# Edits to a minibinder against dUTP diphosphatase

Target, dUTP diphosphatase: MADEAIYVHLLGSWAIMPQQQGFSNLYVLFSPENFVIPPRGVLLVSLQLSMDIPQGYLGRLFSLSDMNVRGVFVGAQDIQPSTWWEMSVVLFNHSDEFFYGFRGQPVACLLLERVIYPCLHRASLV

Starting binder: GNLEMAEEIYEMISSRKFEKIGLAIKAARLFVALNDIEDEEIAEELASLIRQFASYVEKGDYDKAEETQKKVLAILQ

Here is the predicted structure of the unmutated complex.
Amino acid sequence: MADEAIYVHLLGSWAIMPQQQGFSNLYVLFSPENFVIPPRGVLLVSLQLSMDIPQGYLGRLFSLSDMNVRGVFVGAQDIQPSTWWEMSVVLFNHSDEFFYGFRGQPVACLLLERVIYPCLHRASLV
Amino acid sequence: GNLEMAEEIYEMISSRKFEKIGLAIKAARLFVALNDIEDEEIAEELASLIRQFASYVEKGDYDKAEETQKKVLAILQ
């Protein structure tokens, strides 16, 4: 039984539900607001939502190819289970032009991966 | 509020003396400021016009940028 789920809390009236791509582990994330990234700049875009992913998984953010072509890339970010903080996406503009993003703009893709969390142990010489 | 946003937009519309980069920065600020407008249709129309204004400023087509400014003013009354 697939009793694992991602629980999404919409924290603002403009927040947009992430869109799962088919029946995959990929979810498109959308900006609830207009934003502008200056040339060669960086911006933290709030999604006005939180996502609680299932235990044993890690979420990773990836860039969208449509934005990469325009010079905009997502910074390395992850999402751990049982975090209820508002999600944000770090966007870098590697072009010489202002990047204008409209409300509803897709800004990143979330990928879920099953992971393990082994403890660290100091190796014994005896 | 609405009055502060209208004043800021009016300043952008009235400015013909600003340098290209100054106008681009004002357009970017106003584009973000449109997030405070609750009427989605008006906000979308203004966002499109301000994006168009920024494009004309980047191209150096200040006659068309001015025409776009007039459309913004017409919406704001």
């Amino acid at each position: 039984m697939a009793d694992e789920a991602i629980y999404v809390h919409l924290l603002g009236s403009w927040a947009i539900m992430p869109q799962q791509q088919g029946f995959s582990n990929l979810y498109v994330l959308f900006s609830p607001e207009n934003f502008v990234i200056p040339p060669r700049g960086v911006l933290l875009v709030s999604l006005q939502l939180s996502m609680d992913i299932p235990q044993g998984y890690l979420g990773r953010l990836f860039s969208l190819s449509d934005m990469n072509v325009r010079g905009v890339f997502v910074g390395a970010q992850d999402i751990q289970p049982s975090t209820w903080w508002e999600m944000s996406v770090v966007l870098f503009n590697h072009s010489d032009e202002f990047f204008y993003g409209f409300r509803g703009q897709p800004v990143a893709c979330l990928l879920l991966e099953r992971v393990i969390y082994p403890c660290l142990h100091r190796a014994s010489l005896v | 509020g609405n009055l502060e946003m209208a004043e800021e937009i009016y300043e952008m519309i009235s400015s013909r003396k600003f340098e290209k980069i100054g106008l681009a920065i004002k357009a970017a600020r106003l584009f973000v400021a449109l997030n405070d407008i609750e009427d989605e249709e008006i906000a979308e129309e203004l966002a499109s016009l301000i994006r168009q204004f920024a494009s004309y400023v980047e191209k150096g087509d200040y006659d068309k940028a001015e025409e776009t400014q007039k459309k913004v003013l017409a919406i704001l009354q």

All structures and binding outcomes described here came from computational prediction, and none was measured.

## Position 31 on helix 2

The first variant carried tyrosine in place of the binder's Phe31, which lay against the target's Asn34, Phe35, Val36, Tyr100, Gly101 and Phe102 and made a backbone hydrogen bond to Asn34. Predicted binding with this edit worsened, and the starting design remained the baseline. The tyrosine hydrogen-bonded to the backbone of Gly101 but lost Phe102 and the bond to Asn34, while the binder's Val32 and Ala47 also lost their contacts. Accommodating the added hydroxyl probably shifted the surrounding packing.

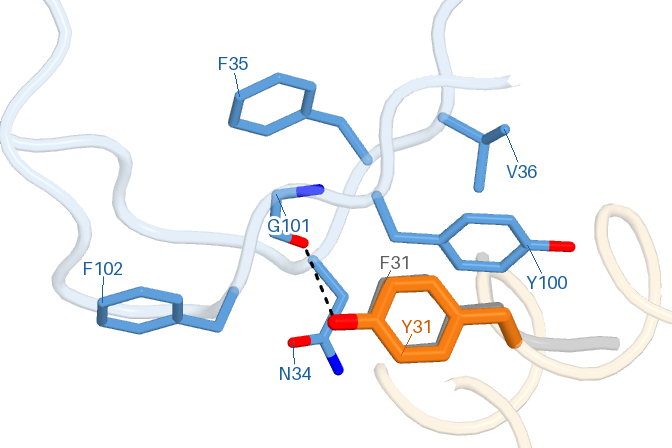
Tyrosine (orange) in place of the binder's Phe31 (gray), with the target's Asn34, Phe35, Val36, Tyr100, Gly101 and Phe102 in blue. The close-ups each come from a single predicted structure, whose polar contacts are dashed; a bond that most other predictions lack is treated as absent in the text.

Threonine in place of Phe31 exchanged the same broadly engaged ring for a small, polar side chain. This variant's predicted affinity for the target increased, and it became the baseline. Thr31 reached only the target's Val36 and Phe102, but the binder's Lys20 formed a salt bridge with Glu97, Ala27 met Tyr100, and the backbone hydrogen bond to Tyr100 passed from Ala28 to Ala24. The smaller residue may have let helix 2 settle differently, gaining near its start what it gave up around position 31.

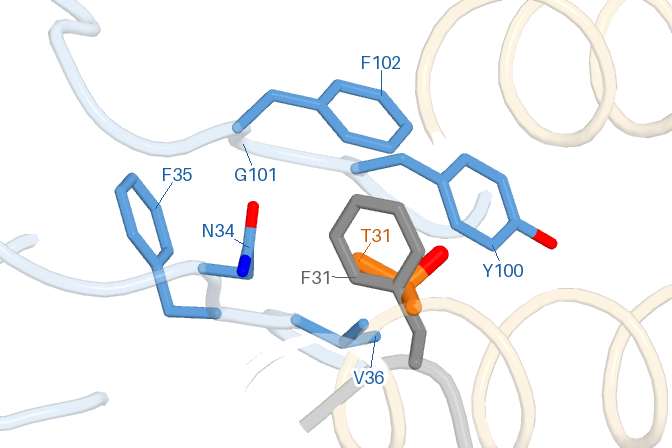
Threonine in place of Phe31, with the target's Asn34, Phe35, Val36, Tyr100, Gly101 and Phe102.

## The edge at the target's Glu97 and Phe98

One variant combined tyrosine in place of Lys20, methionine in place of Ala24, histidine in place of Ala54 and glutamine in place of Glu58. On the target, the lysine had paired with Glu97, Ala24 had touched Phe98 and bonded to Tyr100, Ala54 had rested on Tyr100, and Glu58 had grazed all three. Predicted binding under these edits was severely impaired, and the set was dropped. The binder could not be placed reliably. Removing the salt bridge while enlarging two closely fitted alanines may have been responsible, although no single edit could be blamed.

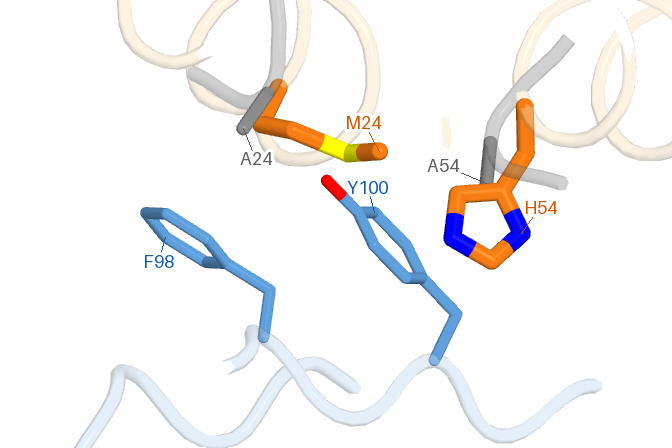
Methionine in place of Ala24 and histidine in place of Ala54, with the target's Phe98 and Tyr100.

Glutamate in place of Lys20 reversed the charge of the residue paired with the target's Glu97. The edit appeared to impair modelled binding greatly and was not kept. Glu20 made no lasting contact, though the binder's Ile25 gained Phe98 and its Glu58 gained Tyr100 and a salt bridge with Arg70. These gains evidently did not make up for turning an attraction to Glu97 into a likely repulsion.

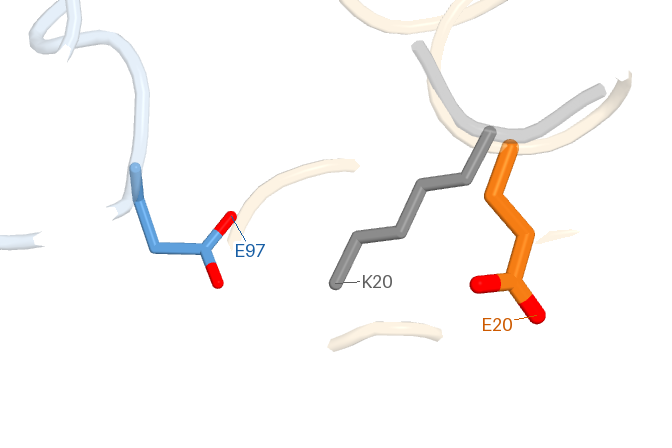
Glutamate in place of Lys20, with the target's Glu97.

The next variant had arginine in place of Lys20, proline in place of Ala24, arginine in place of Leu34 and isoleucine in place of Ala47. Besides the contacts of Lys20 and Ala24 with the target's Glu97, Phe98 and Tyr100, this involved Leu34, which lay against Asn34 and Phe102, and Ala47, which brushed Phe102. Once these edits were made, the binder was predicted to grip far more loosely than the baseline, which stood. No dependable binding arrangement emerged. Proline lacks the amide hydrogen that a helix uses for bonding and was a plausible cause, but its effect was not isolated.

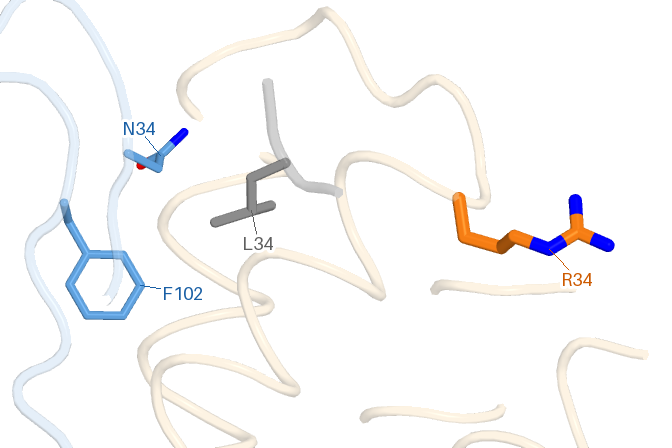
Arginine in place of Leu34, laid onto the earlier design's pose, with the target's Asn34 and Phe102.

## Helix 3 and the surface around the target's Asn34

Asparagine in place of Ser48 altered a helix 3 position that had no consistent contact with the target. The predicted outcome for engagement was essentially no change, and the baseline was retained. The asparagine also stayed clear of the target, as suited a mild polar exchange outside the contact surface.

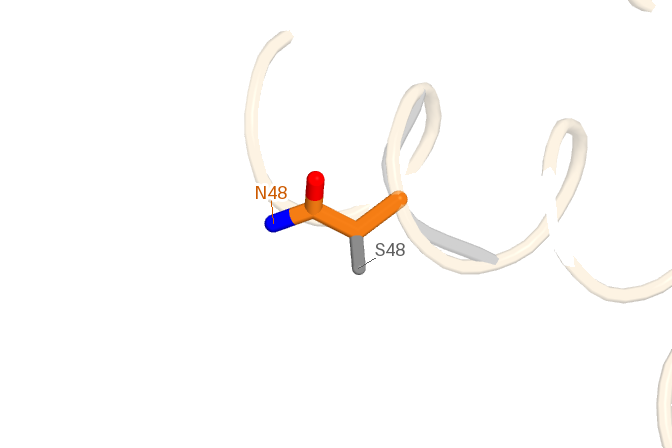
Asparagine in place of Ser48, with no target residue close enough to be drawn.

That edit was then combined with leucine in place of Asn2, phenylalanine in place of Thr31 and glycine in place of Ala43. Of the old residues, only Thr31 had steadily touched the target, at Val36 and Phe102. Predicted binding with this set improved, and all four edits entered the baseline. The restored Phe31 again spanned the target's Asn34 to Val36 and Tyr100 to Phe102, Asn48 skimmed Phe102, and Leu2 and Gly43 made no contact. The binder's Ile21, Val32 and Asn35 gained Phe98, Phe35 and Glu33, respectively, while the Lys20 salt bridge and the links from Ala24 and Ala27 to Tyr100 disappeared. Because threonine had earlier outperformed phenylalanine, the ring could not be credited alone, and its value may have depended on the accompanying edits.

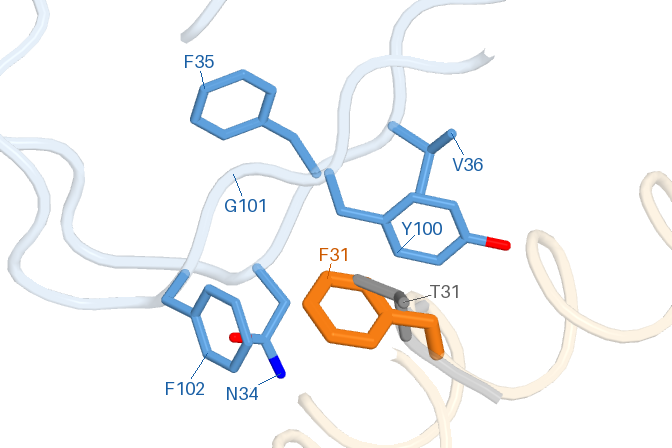
Phenylalanine in place of Thr31, with the target's Asn34, Phe35, Val36, Tyr100, Gly101 and Phe102.

Methionine in place of Phe31 put a flexible hydrophobic chain where the ring had covered those two stretches of the target. The variant's computed affinity decreased sharply, so phenylalanine stayed. Met31 missed the target's Phe35 and Gly101, and the binder's Ala28, Val32 and Ala47 lost contact with Phe98, Phe35 and Phe102, despite some new contacts at Ala24 and Glu58. Hydrophobicity alone seemed insufficient. Methionine may have been too bulky to settle as threonine had, yet without the flat face of a ring.

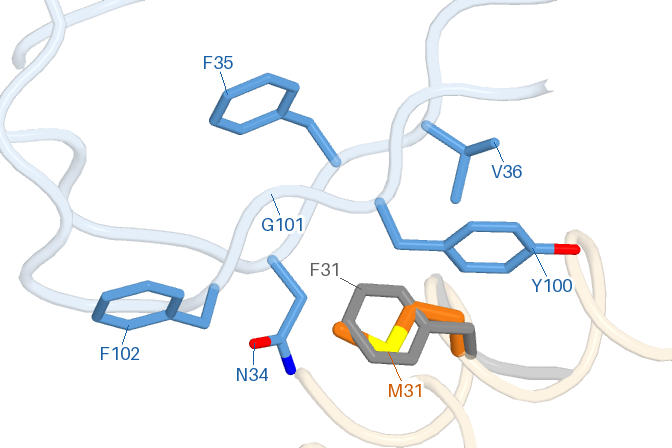
Methionine in place of Phe31, with the target's Asn34, Phe35, Val36, Tyr100, Gly101 and Phe102.

Threonine in place of the binder's Leu34 changed a residue that now only grazed the target's Asn34. Modelled binding under this edit was greatly impaired, and leucine was retained. Thr34 hydrogen-bonded to Asn34, but the neighbouring binder residue Asn35 lost its backbone hydrogen bond to Arg103. Threonine favors helices less than leucine does and may have disturbed the end of helix 2, though the contacts hardly explained so large a loss.

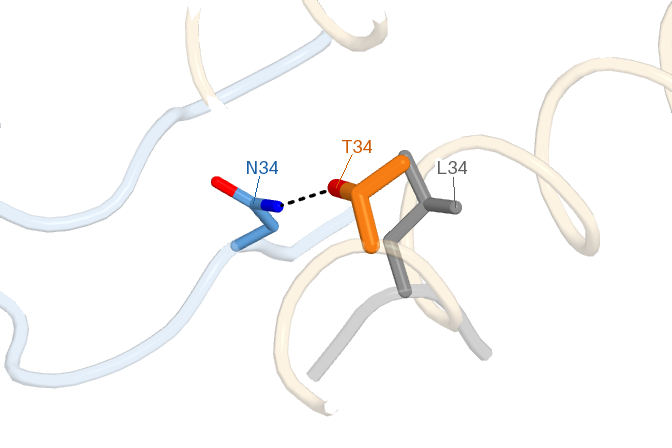
Threonine in place of the binder's Leu34, with the target's Asn34.

## The contact face of helix 2

Glutamate in place of Ile21 introduced a charge where a hydrophobic side chain had rested on the target's Phe98. The edit appeared to improve predicted binding and was carried into the baseline. Glu21 had no persistent contact with the target, so the contacts did not explain the gain. An acidic residue near the start of a helix can stabilize it, which offered one possible reason.

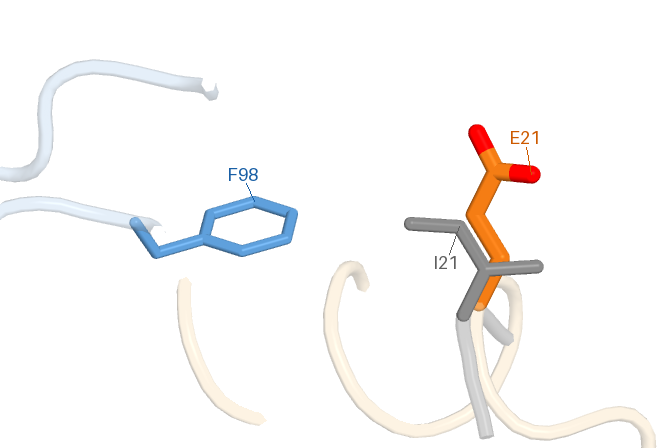
Glutamate in place of Ile21, with the target's Phe98.

Phenylalanine in place of Ala24 enlarged another residue that touched the target's Phe98. Once it was introduced, the binder was expected to hold the target more loosely than the baseline, and the edit was discarded. The new ring still met Phe98, but the binder's Ala28 lost its backbone hydrogen bond to Tyr100. The extra bulk probably held the helix away from the target.

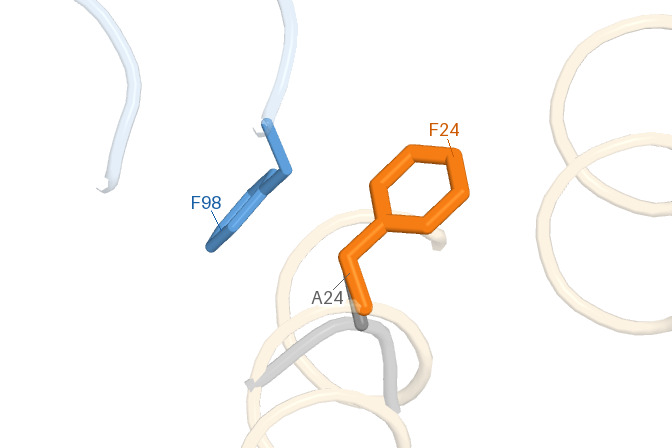
Phenylalanine in place of Ala24, with the target's Phe98.

Leucine in place of Asn35 removed the amide of a binder residue that lay against the target's Glu33 and Asn34 and hydrogen-bonded to Asn34 and Arg103. The predicted outcome for engagement was a large loss, and asparagine was kept. The variant could not be positioned on the target with any certainty. Leucine is similar in size but its side chain cannot form hydrogen bonds, which suggested that these polar links anchored this end of the helix.

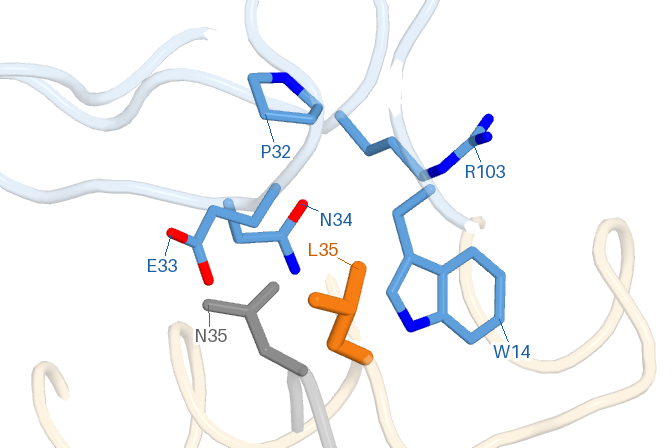
Leucine in place of the binder's Asn35, with the target's Trp14, Pro32, Glu33, Asn34 and Arg103.

Valine in place of Ala28 added branching to a residue that touched the target's Val36 and Phe98 and bonded through its backbone to Tyr100. Computed binding with this edit worsened, leaving the baseline unchanged. Val28 touched all three but lost the hydrogen bond, while the binder's Ala24 parted from Phe98, and its Phe31 and Val32 parted from Phe35. Even this modest enlargement seemed to wedge the surfaces apart.

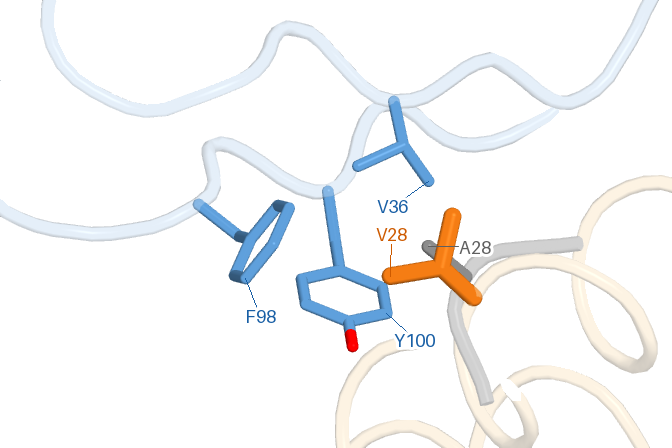
Valine in place of Ala28, with the target's Val36, Phe98 and Tyr100.

## Binder loops and the adjoining helices

Asparagine in place of Gly60 altered a loop residue with no regular target contact. The variant's predicted affinity was roughly maintained, and the edit was not adopted. Asn60 likewise stayed off the target, and asparagine can often take up the turn conformations that glycine favors.

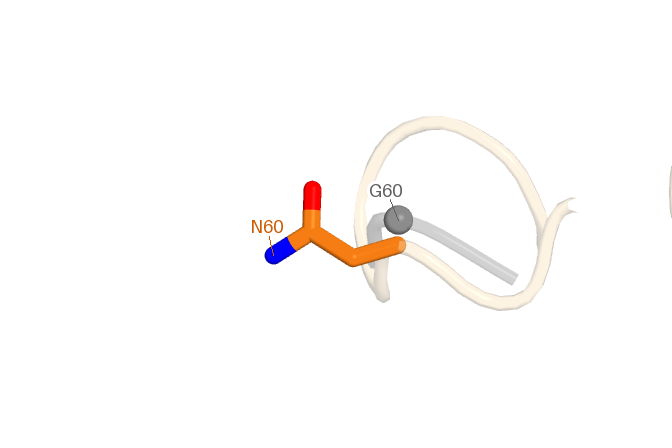
Asparagine in place of Gly60, with no target residue near enough to be shown.

Valine in place of Ile37 shortened a loop side chain that lightly touched the target's Trp14 and Arg103. Modelled binding under this edit was preserved, and the baseline kept its isoleucine. Valine made the same marginal contacts, so the missing carbon probably contributed little.

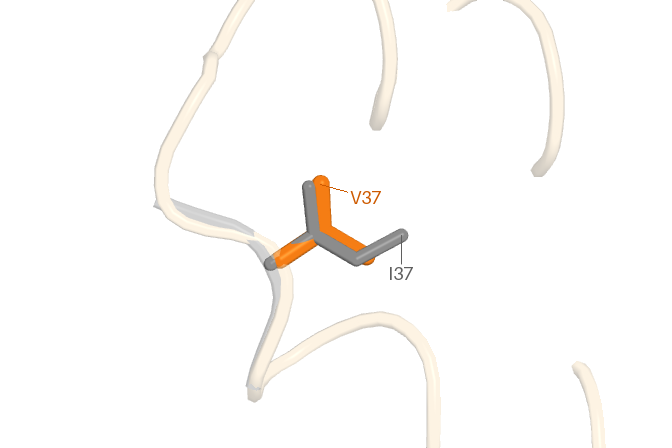
Valine in place of Ile37, with no target residue within drawing range.

Another variant combined isoleucine in place of Ala27, tyrosine in place of Phe31, histidine in place of Leu34 and methionine in place of Glu38. Phe31 had held its broad contact from the target's Asn34 to Phe102, while Ala27, Leu34 and Glu38 had brushed Tyr100, Asn34 and Trp14, respectively. Together the edits appeared to impair predicted binding severely, and none was kept. No trustworthy complex was obtained. Tyrosine alone had been unfavorable in the starting design and may have contributed, but the effects could not be separated.

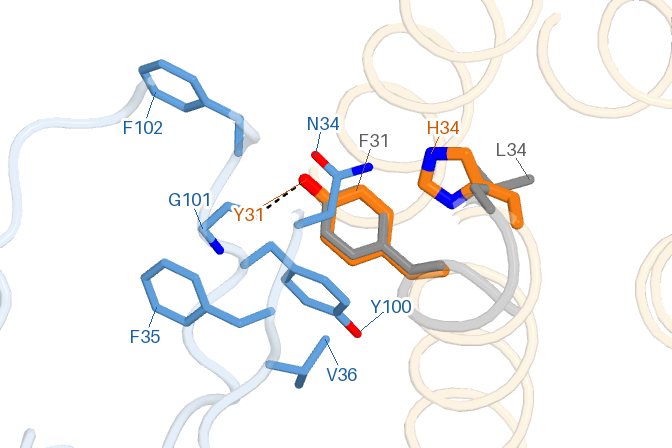
Tyrosine in place of Phe31 and histidine in place of Leu34, with the target's Asn34, Phe35, Val36, Tyr100, Gly101 and Phe102.

Phenylalanine in place of Glu58 removed a negative charge on helix 3 that sat close to the target's similarly charged Glu97. With this edit made, the binder was predicted to grip less tightly than the baseline, which was retained. Phe58 lay against Glu97, with no other change in contacts to explain the loss. An aromatic ring may simply have been a poor fit for this polar edge.

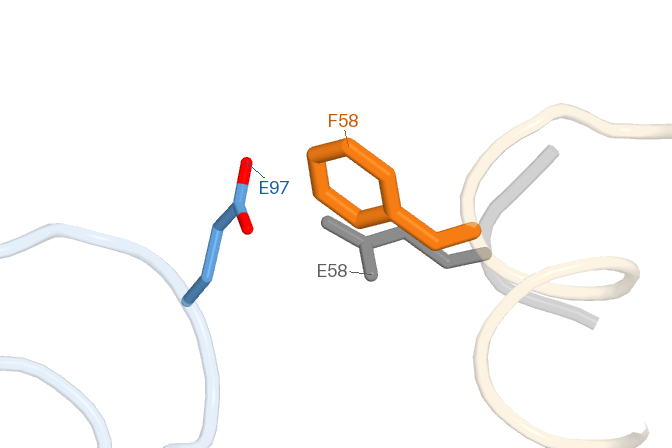
Phenylalanine in place of Glu58, with the target's Glu97.

## What the target wants from a binder

The best design overall carried leucine in place of Asn2, glutamate in place of Ile21, glycine in place of Ala43 and asparagine in place of Ser48. It was predicted to bind far better than the starting design, with a confidently modelled interface, although none of these four residues made substantial target contact.

Final binder: GLLEMAEEIYEMISSRKFEKEGLAIKAARLFVALNDIEDEEIGEELANLIRQFASYVEKGDYDKAEETQKKVLAILQ

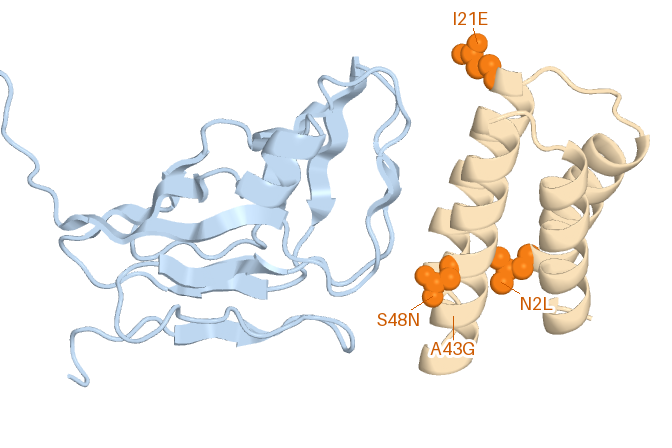
The final complex, with the target in pale blue, the binder in pale orange and the side chains that differ from the start as orange spheres.

The predictions favored a helix lying close against the target's Phe35, Val36, Phe98, Tyr100 and Phe102. The binder's Phe31 formed the centre of that contact, with Val32 beside it. Tyrosine and methionine fared worse at position 31, whereas threonine supported a different set of contacts and beat phenylalanine in the starting sequence. Positions 24 and 28 favored small alanines, position 34 favored leucine over threonine, and position 35 favored asparagine, hydrogen-bonded to the target's Asn34 and Arg103. On helix 3, Glu40 met the target's Trp14, while Ala47, Arg51 and Ala54 covered Phe102 and Tyr100, though none was tested alone.

At the rim, the predictions preferred glutamate to a hydrophobic residue at binder positions 21 and 58, and they tolerated conservative edits at 37, 48 and 60. They disfavored added bulk at 24 or 28, a nonpolar side chain at 35, and a negative charge at 20 where lysine had paired with the target's Glu97.